How does an antibody grip a surface made largely of β-strands, where glutamates sit among basic and hydrophobic side chains? That is the problem posed by this site on an acylphosphatase from Bacteriovoracales. Every structure and binding outcome here is a computed prediction, not a measurement.

Target sequence: MMLEMRLTIHGRVQGVGYRYSILNHLEQNQIMVRGYVKNKPNGTVEIVGQGDVEALKDLRRFAVAGSSRSEVREIEETYLEIGEYTFDSFSIDY

Starting antibody Fv: VH: EVKLVESGGGLVKPGGSLKLSCAASGFSIESALMSWVRQTADKRLEWVASILIDWLIHYSGSVKGRFTISRDIARNILYLQMSSLRSEDTAMYYCARRNLREQYFDHWGQGTLVTVSS VL: DVVVTQTPLSLPVSLGDQASISCRSSEVSPFDNGEIFIEWYLQKPGQSPKLLIYKVSNRGPGVPDRFSGSGSGTDFTLKISRVEAEDLGVYYCFDGQSSRSKFGGGTKLEIK

Backbone model:
């Protein structure tokens, strides 16, 4: 099952290395997710991840836990079945 | 082809428990986003709970900690275990499937009535 | 928390009238890939809800073209170009944008 996971991360999550911690986690652990992580003007972080169930489970777990300097208070999430990947890598976007 | 049939509703006293079932046919619930949606006497609709996979379960705030959504994949049955029932839980309970690609409730059962009353 | 506000609560019409129902959702914030998951359902007396509109403006299977949806940002509208007797019932909007999905309070479409 090929899914797209859409997360909105609420908390103290901007200006604390959160986006880099997400990218670093995926790269260091070879988690096969395509998409992006992005700061939003309203203070939230947006994550879009495309991958299989196990890869997205790992990304979600790490996104909820946060980095040492961050505080994740709440997440919002949506899942879609997709027919094809529309990203070729995972990147920080703004 | 796709059918959803709820059962297990009835009259129960406050503080009691009840387990609802939704028998699904025409598709496998293993790869489906399944939900419970309830309708109170004033016709308000309230999403109650959803399950996609073992680790992806969500509850409305009004039922969290009291209700448990689960499924039996081999029998193709969705469950709602209700505990610590209150009068405000009185409603028609619908089982619904959410289309994962297009994101809408594409099939609903006919509902099963739960009445919480002393 | 997501707040979904639907107006009016009751909409009396004559057959053949145009009808318009509004839905505002407090937490609609589209992702960069742009899709918005606002849906409309009709529940006729004695029946389960049935899909009318998904993704703001797409008609569900078998839905007549007199039903149309529109909107952007936080404000969405369902229009019925000419009300027929089979259109009577309660209309609900639904915000499916997040894991905390919510229905609007409903709009009863009824004969004057």
């Amino acid at each position: 099952m090929m899914l797209e996971m859409r997360l909105t991360i609420h908390g103290r999550v901007q200006g604390v290395g959160y986006r880099y911690s997400i990218l670093n986690h995926l790269e260091q652990n070879q988690i096969m997710v395509r998409g992006y992580v992005k700061n939003k003007p309203n203070g939230t972080v947006e994550i879009v991840g495309q991958g299989d169930v196990e890869a997205l489970k790992d990304l979600r777990r790490f996104a909820v836990a946060g980095s040492s300097r961050s505080e994740v208070r709440e997440i919002e999430e949506t899942y879609l079945e997709i027919g094809e990947y529309t990203f070729d890598s995972f990147s920080i976007d703004y | 082809e796709v059918k959803l049939v709820e059962s297990g509703g009835g009259l129960v006293k406050p503080g009691g428990s009840l387990k609802l079932s939704c028998a699904a046919s025409g598709f496998s619930i293993e790869s489906a986003l399944m939900s419970w949606v309830r309708q109170t006497a004033d016709k308000r609709l309230e999403w109650v709970a959803s399950i996609l996979i073992d680790w992806l379960i969500h509850y409305s705030g009004s039922v969290k900690g009291r209700f448990t959504i689960s499924r039996d994949i081999a029998r193709n049955i969705l469950y709602l275990q209700m505990s610590s029932l209150r009068s405000e839980d009185t409603a028609m309970y619908y089982c619904a499937r959410r289309n994962l690609r297009e994101q809408y409730f594409d099939h609903w059962g006919q509902g099963t009535l739960v009445t919480v009353s002393s | 928390d997501v707040v979904v506000t639907q107006t009016p609560l009751s909409l009396p019409v004559s057959l053949g009238d145009q009808a318009s129902i509004s839905c505002r959702s407090s937490e609609v914030s589209p992702f960069d890939n742009g899709e918005i998951f606002i849906e409309w359902y009709l529940q006729k007396p004695g029946q389960s809800p049935k899909l009318l509109i998904y993704k703001v403006s797409n008609r569900g299977p078998g839905v007549p073209d007199r039903f149309s949806g529109s909107g952007s940002g936080t404000d969405f509208t369902l229009k019925i170009s000419r009300v027929e007797a089979e259109d009577l019932g309660v209309y609900y909007c639904f915000d499916g944008q997040s894991s905390r999905s919510k229905f609007g309070g409903g709009t009863k479409l009824e004969i004057k």

Antibody residues are marked HC (heavy chain) or LC (light chain) and numbered sequentially along each chain; unmarked residues belong to the target. Each candidate is built from, and compared with, the best design so far.

## Candidate 1: LC R100L

LC R100, in CDR-L3, forms salt bridges with the target's E74 and E76. What happens when leucine replaces it?

Result: The modelled interaction is about as strong as before, and the mutation is not kept. Leucine finds no steady contact, and HC I53 loses touch with V53. The salt bridges apparently add little, perhaps because water competes for these charges.

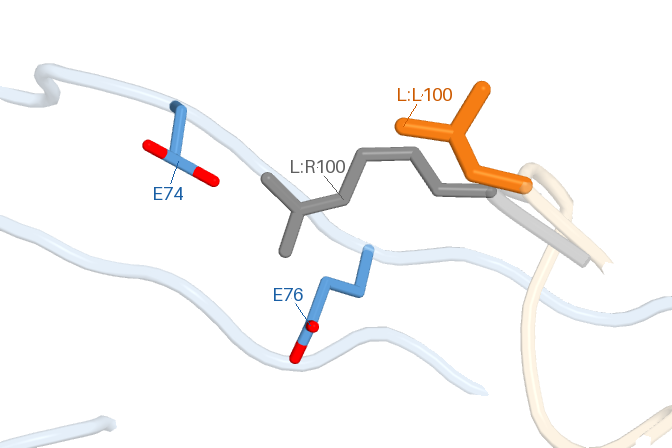
LC R100L near E74 and E76, with the old side chain gray, the new one orange and target residues blue. Only one of the repeated predictions is pictured each time, with dashes for its possible hydrogen bonds; the text follows the consensus of the predictions, so the two can differ.

## Candidate 2: HC L52F

In CDR-H2, HC L52 only grazes Y79. How does the larger phenylalanine fare?

Result: Predicted binding is essentially unchanged, so leucine stays. The ring rests against L3 and Y79, and HC L56 reaches R60, but HC L100 loses its packing against E81. These gains and losses may cancel.

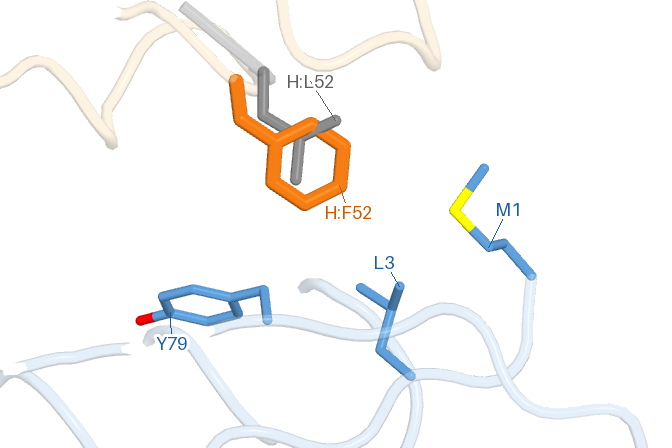
HC L52F with target residues M1, L3 and Y79.

## Candidate 3: HC W55V

HC W55, also in CDR-H2, lies against V53 and K57 on a helix and Y79 on a strand. What does valine do here?

Result: The mutation is predicted to weaken binding and is dropped. Valine reaches only K57. Despite new contacts elsewhere, a small branched side chain seems unable to replace a broad ring spanning helix and strand.

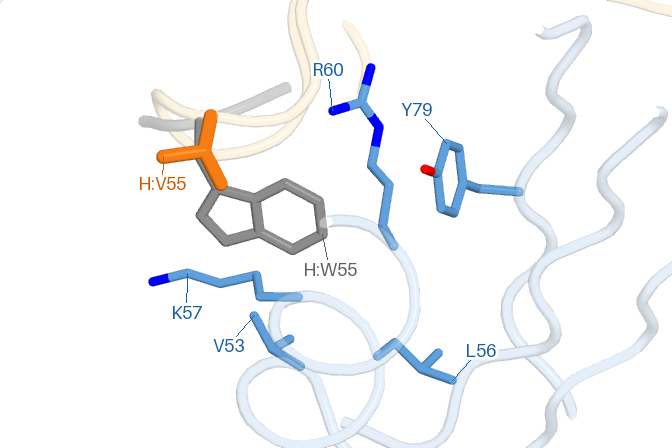
HC W55V with the target's V53, L56, K57, R60 and Y79.

## Candidate 4: LC S99G

LC S99, in CDR-L3, sits against E77 and hydrogen bonds to that residue's backbone through both its own backbone and its hydroxyl. What if it becomes glycine?

Result: The modelled interaction gets weaker, and serine stays. Glycine holds no lasting contact with the target, probably because it lacks the hydroxyl and makes the loop more flexible.

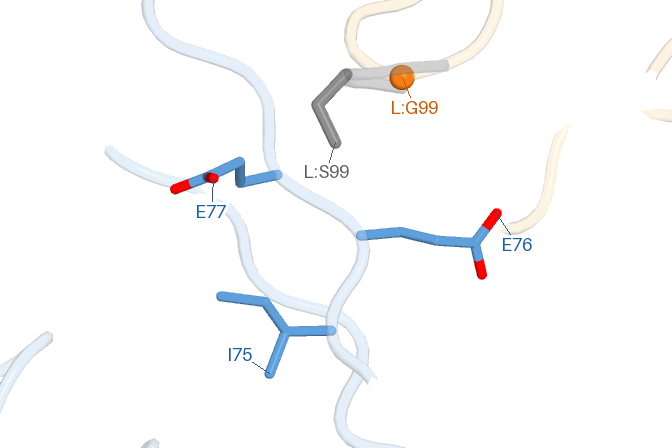
LC S99G beside I75, E76 and E77.

## Candidate 5: LC S99A

What if the same serine, with its hydrogen bonds to E77, becomes alanine instead?

Result: This is also computed to be unfavorable and is set aside. Alanine preserves the backbone-to-backbone bond but loses the side-chain bond and the packing against E77, while LC S98 slips off E76. Together with glycine, this suggests that the hydroxyl itself matters.

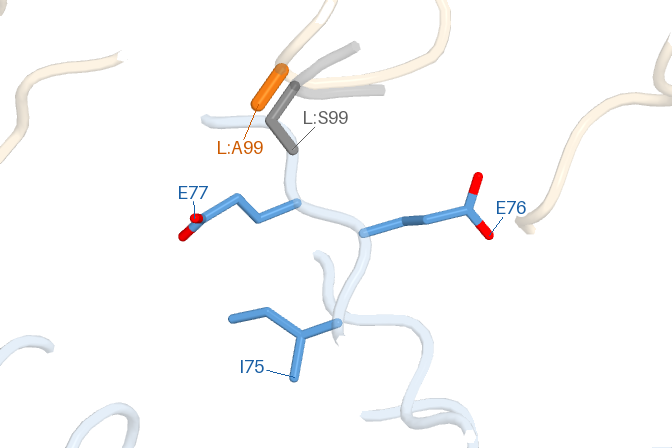
LC S99A beside I75, E76 and E77.

## Candidate 6: HC S31A and LC G96L/S99M

HC S31 in CDR-H1 brushes M1, LC G96 in CDR-L3 brushes T78, and LC S99 bonds to the E77 backbone. What comes of making all three hydrophobic?

Result: The combination is predicted to weaken binding, and none of it is kept. Alanine still only brushes M1, leucine has no steady partner, and methionine hardly reaches E77. Losing LC S99 is a plausible cause, given the single mutations there, though the other changes may contribute.

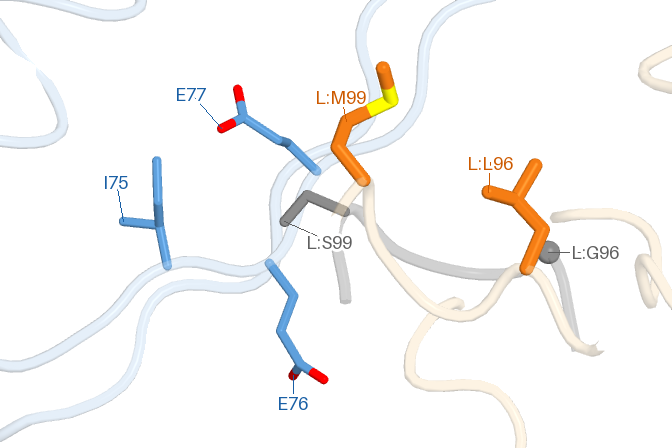
LC G96L/S99M with I75, E76 and E77.

## Candidate 7: HC L56W/H58N and LC G96H

In CDR-H2, HC L56 leans on Y79, while HC H58 touches and hydrogen bonds to E77. LC G96 lies at the fringe of T78. How do tryptophan, asparagine and histidine do in their places?

Result: The modelled interaction gets much weaker, and the set is discarded. Tryptophan contacts Y79 and hydrogen bonds to E77, but asparagine scarcely meets E77, histidine only skims T78, and LC Q97 loses its backbone bond to T78. Disturbed hydrogen bonding along this strand may be responsible, but no mutation can be singled out.

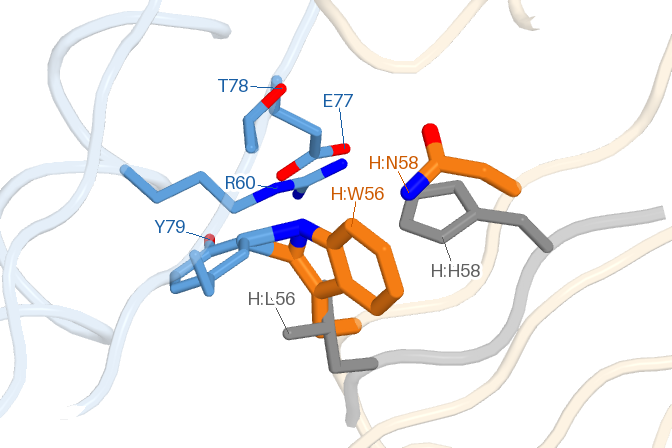
HC L56W/H58N with R60, E77, T78 and Y79.

## Candidate 8: LC P30E

LC P30, in CDR-L1, makes only glancing contact with K40 and E46. What does glutamate change?

Result: The mutation is predicted to strengthen binding and is carried forward. Glutamate is just as marginal to K40 and E46, so its own contacts do not explain the gain. Elsewhere, LC F37 meets T78, the backbone bond to T78 passes from LC Q97 to LC S98, and some other contacts lapse. Removing proline's constraint may let the loops settle differently.

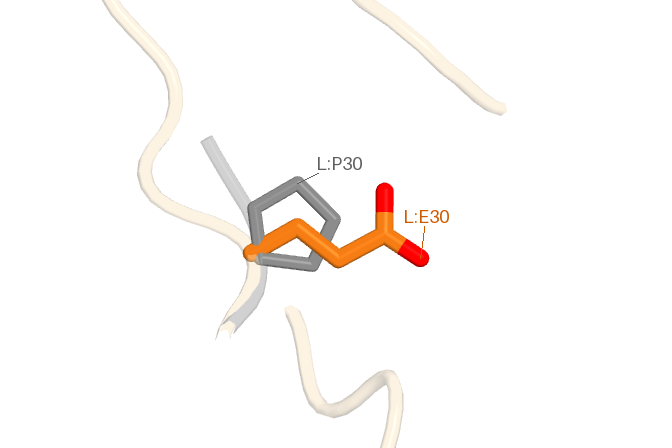
LC P30E, with no target residue near enough to be drawn.

## Candidate 9: HC S31Y and LC D32S/S98Q

HC S31 is barely in reach of M1. LC D32, in CDR-L1, touches Y36 and forms a salt bridge with K38, close to the acidic E46 and D93. LC S98, in CDR-L3, bonds to T78 through its backbone. What follows from tyrosine, serine and glutamine at these positions?

Result: The trio is computed to be favorable and joins LC P30E in the best design so far. Tyrosine settles against M1, and serine hydrogen bonds to K38 and E46. Glutamine lies along T78 and Y79 and bonds to the Y79 backbone. Less charge repulsion and closer packing could both help, but their shares cannot be separated.

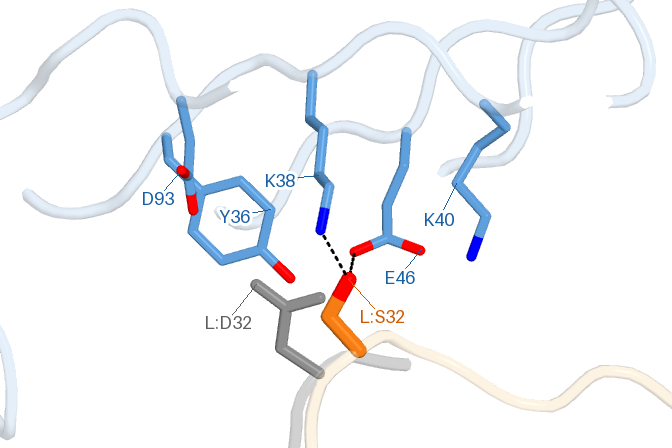
LC D32S with Y36, K38, K40, E46 and D93.

## Candidate 10: LC Q97I

LC Q97, in CDR-L3, now hydrogen bonds to T78 and the E77 backbone. What is the effect of isoleucine?

Result: The modelled interaction gets stronger, and the mutation is kept. Isoleucine only skims E76, E77 and T78, so the benefit is probably indirect. LC Q98 gains a backbone-to-backbone bond with E77, LC S29 bonds to E76, and the LC E30 backbone bonds to K40, although LC F31 and LC S32 lose some contacts. A β-branched residue may favor an extended backbone that pairs with the target strand.

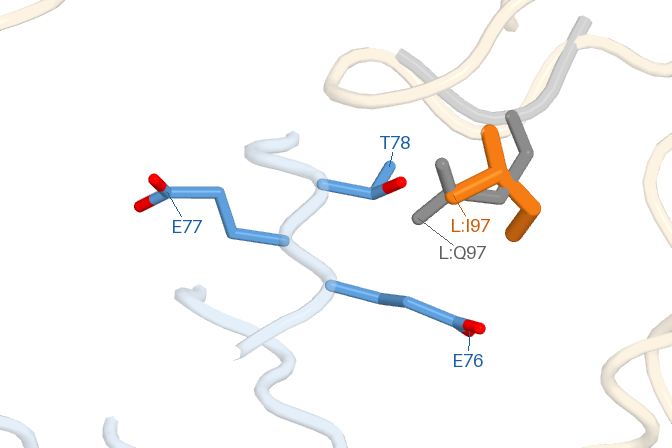
LC Q97I beside E76, E77 and T78.

## Candidate 11: LC F37Y

LC F37, in CDR-L1, now sits just at the edge of R6, T78 and L80. What does adding a hydroxyl do?

Result: Tyrosine is predicted to weaken binding, so phenylalanine remains. The new residue hydrogen bonds to R6 and presses against T78, so the contacts do not account for the loss. One possibility is that stripping water from the hydroxyl costs more than the bond returns.

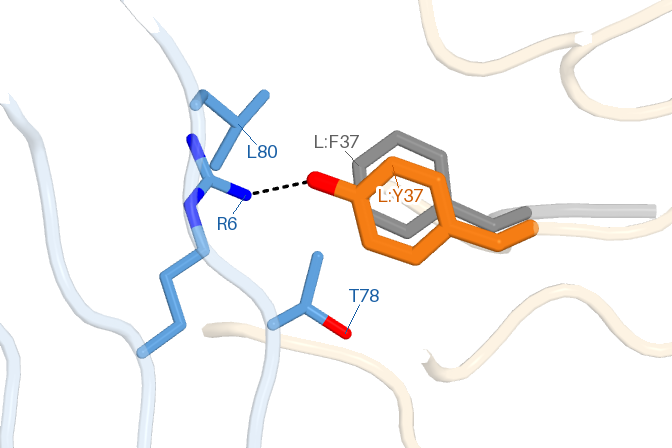
LC F37Y with R6, T78 and L80.

## Candidate 12: LC F31H/Q98F/R100N

LC F31, in CDR-L1, rests on R6. LC Q98 hydrogen bonds along E77, T78 and Y79, and LC R100 forms a salt bridge with E76. How do histidine, phenylalanine and asparagine compare?

Result: The set is computed to be strongly unfavorable and is not adopted. Histidine packs against E4 and L80 as CDR-L1 gives up bonds to K40, E46 and E76 for others to E4 and R6. Phenylalanine retains the backbone pairing with E77 but loses the bonds to T78 and Y79, and asparagine has no stable contact. Changes in either loop could underlie the drop.

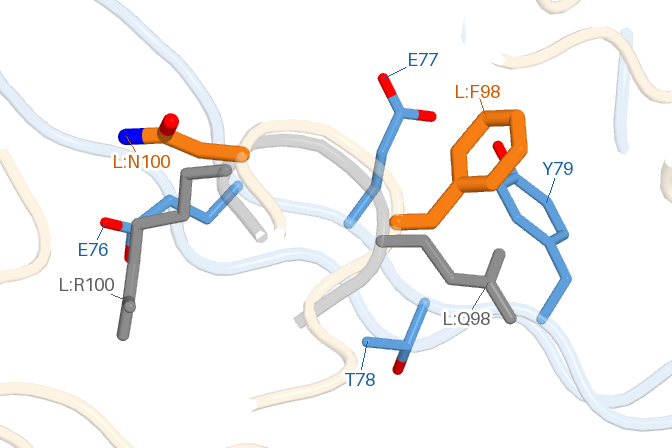
LC Q98F/R100N with E76, E77, T78 and Y79.

## Candidate 13: HC L100D

HC L100, in CDR-H3, nestles against L80 and E81 and pairs its backbone with that of E81. What happens with aspartate, which is similar in shape but charged?

Result: The modelled interaction becomes far weaker, and leucine is retained. The backbone bond survives, but the L80 contact disappears and the new carboxylate sits beside E81. Lost hydrophobic packing and charge repulsion are the likely causes.

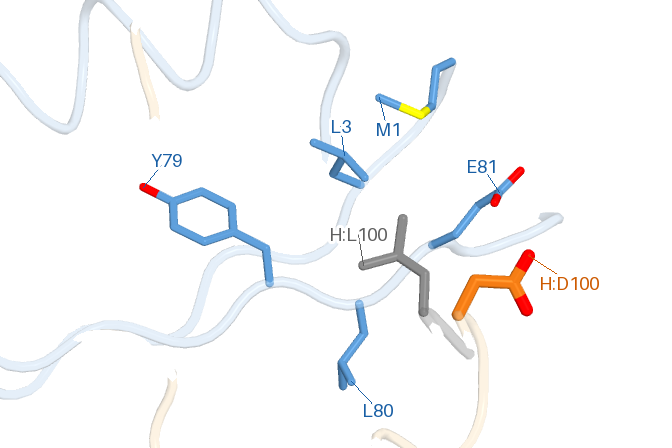
HC L100D with M1, L3, Y79, L80 and E81.

## Candidate 14: HC Y31N/L56Q and LC I97T

HC Y31 lies against M1 and HC L56 against Y79, while LC I97 lightly touches E76 through T78. What if they become asparagine, glutamine and threonine?

Result: These mutations are predicted to weaken binding greatly and are left behind. The complex cannot be modelled reliably, so the new contacts are unknown. Losing nonpolar surface in several loops at once is a possible explanation.

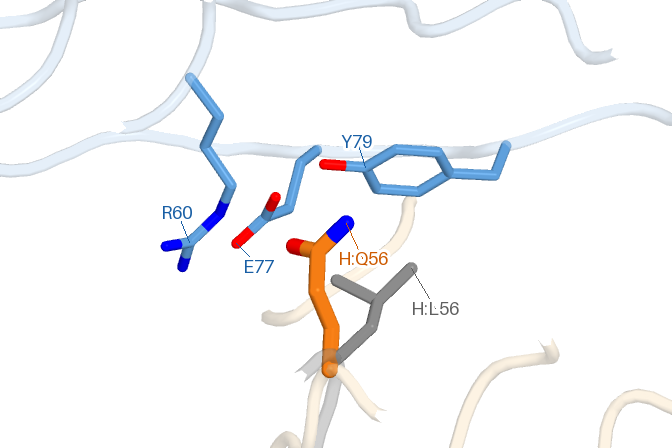
HC L56Q laid onto the earlier design's pose, with R60, E77 and Y79.

## Candidate 15: HC L52I

HC L52 now packs against Y79. Does its isomer, isoleucine, behave differently?

Result: The swap is computed to be roughly neutral and is not kept. Isoleucine also meets Y79. Along with the earlier phenylalanine, this suggests that the position tolerates several hydrophobic shapes.

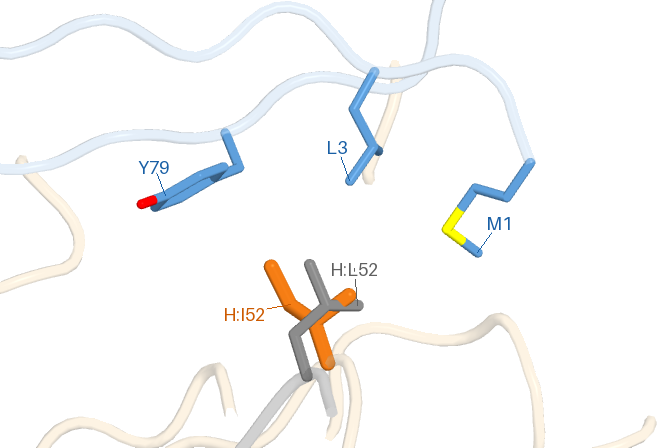
HC L52I with M1, L3 and Y79.

## What this target wants

The best design overall is candidate 10, carrying HC S31Y and LC P30E/D32S/Q97I/S98Q. Its interface is modelled with confidence, and its predicted binding is much stronger than that of the starting design.

Final sequence: VH: EVKLVESGGGLVKPGGSLKLSCAASGFSIEYALMSWVRQTADKRLEWVASILIDWLIHYSGSVKGRFTISRDIARNILYLQMSSLRSEDTAMYYCARRNLREQYFDHWGQGTLVTVSS VL: DVVVTQTPLSLPVSLGDQASISCRSSEVSEFSNGEIFIEWYLQKPGQSPKLLIYKVSNRGPGVPDRFSGSGSGTDFTLKISRVEAEDLGVYYCFDGIQSRSKFGGGTKLEIK

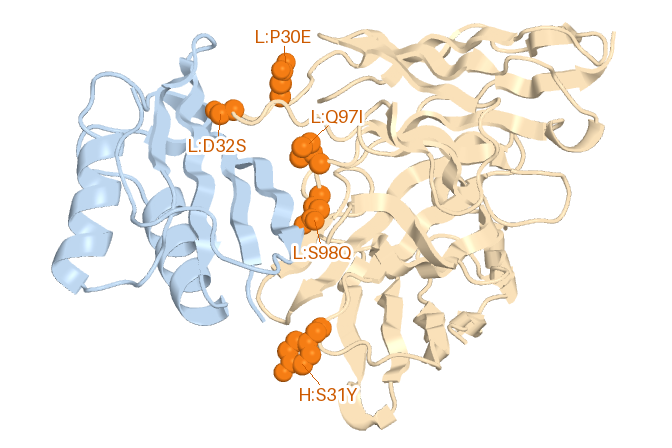
The final complex, with the target pale blue, the antibody pale orange and side chains that differ from the start as orange spheres.

The predictions favor a binder that follows the target strand from E76 to E81 and hydrogen bonds to its backbone, as LC Q98, LC S99, HC L100 and HC Q103 do. Single mutations give the clearest preferences: a small hydroxyl side chain at LC 99, a hydrophobic one at HC 100 against L80, and a broad aromatic at HC 55 against the helix. They also favor isoleucine over glutamine at LC 97 and glutamate over proline at LC 30, possibly through loop shape.

Evidence from combined mutations is less certain, but it is consistent with tyrosine at HC 31, leucine at HC 56, histidine at HC 58, glutamine at LC 98 and a neutral polar residue at LC 32 near E46. HC 52 accepts each hydrophobic residue tried, and the charge at LC 100 appears dispensable in the starting design.

The predictions argue against an acid at HC 100 beside E81, a small residue at HC 55, tyrosine at LC 37, and any trade that costs LC S99 its hold on the E77 backbone.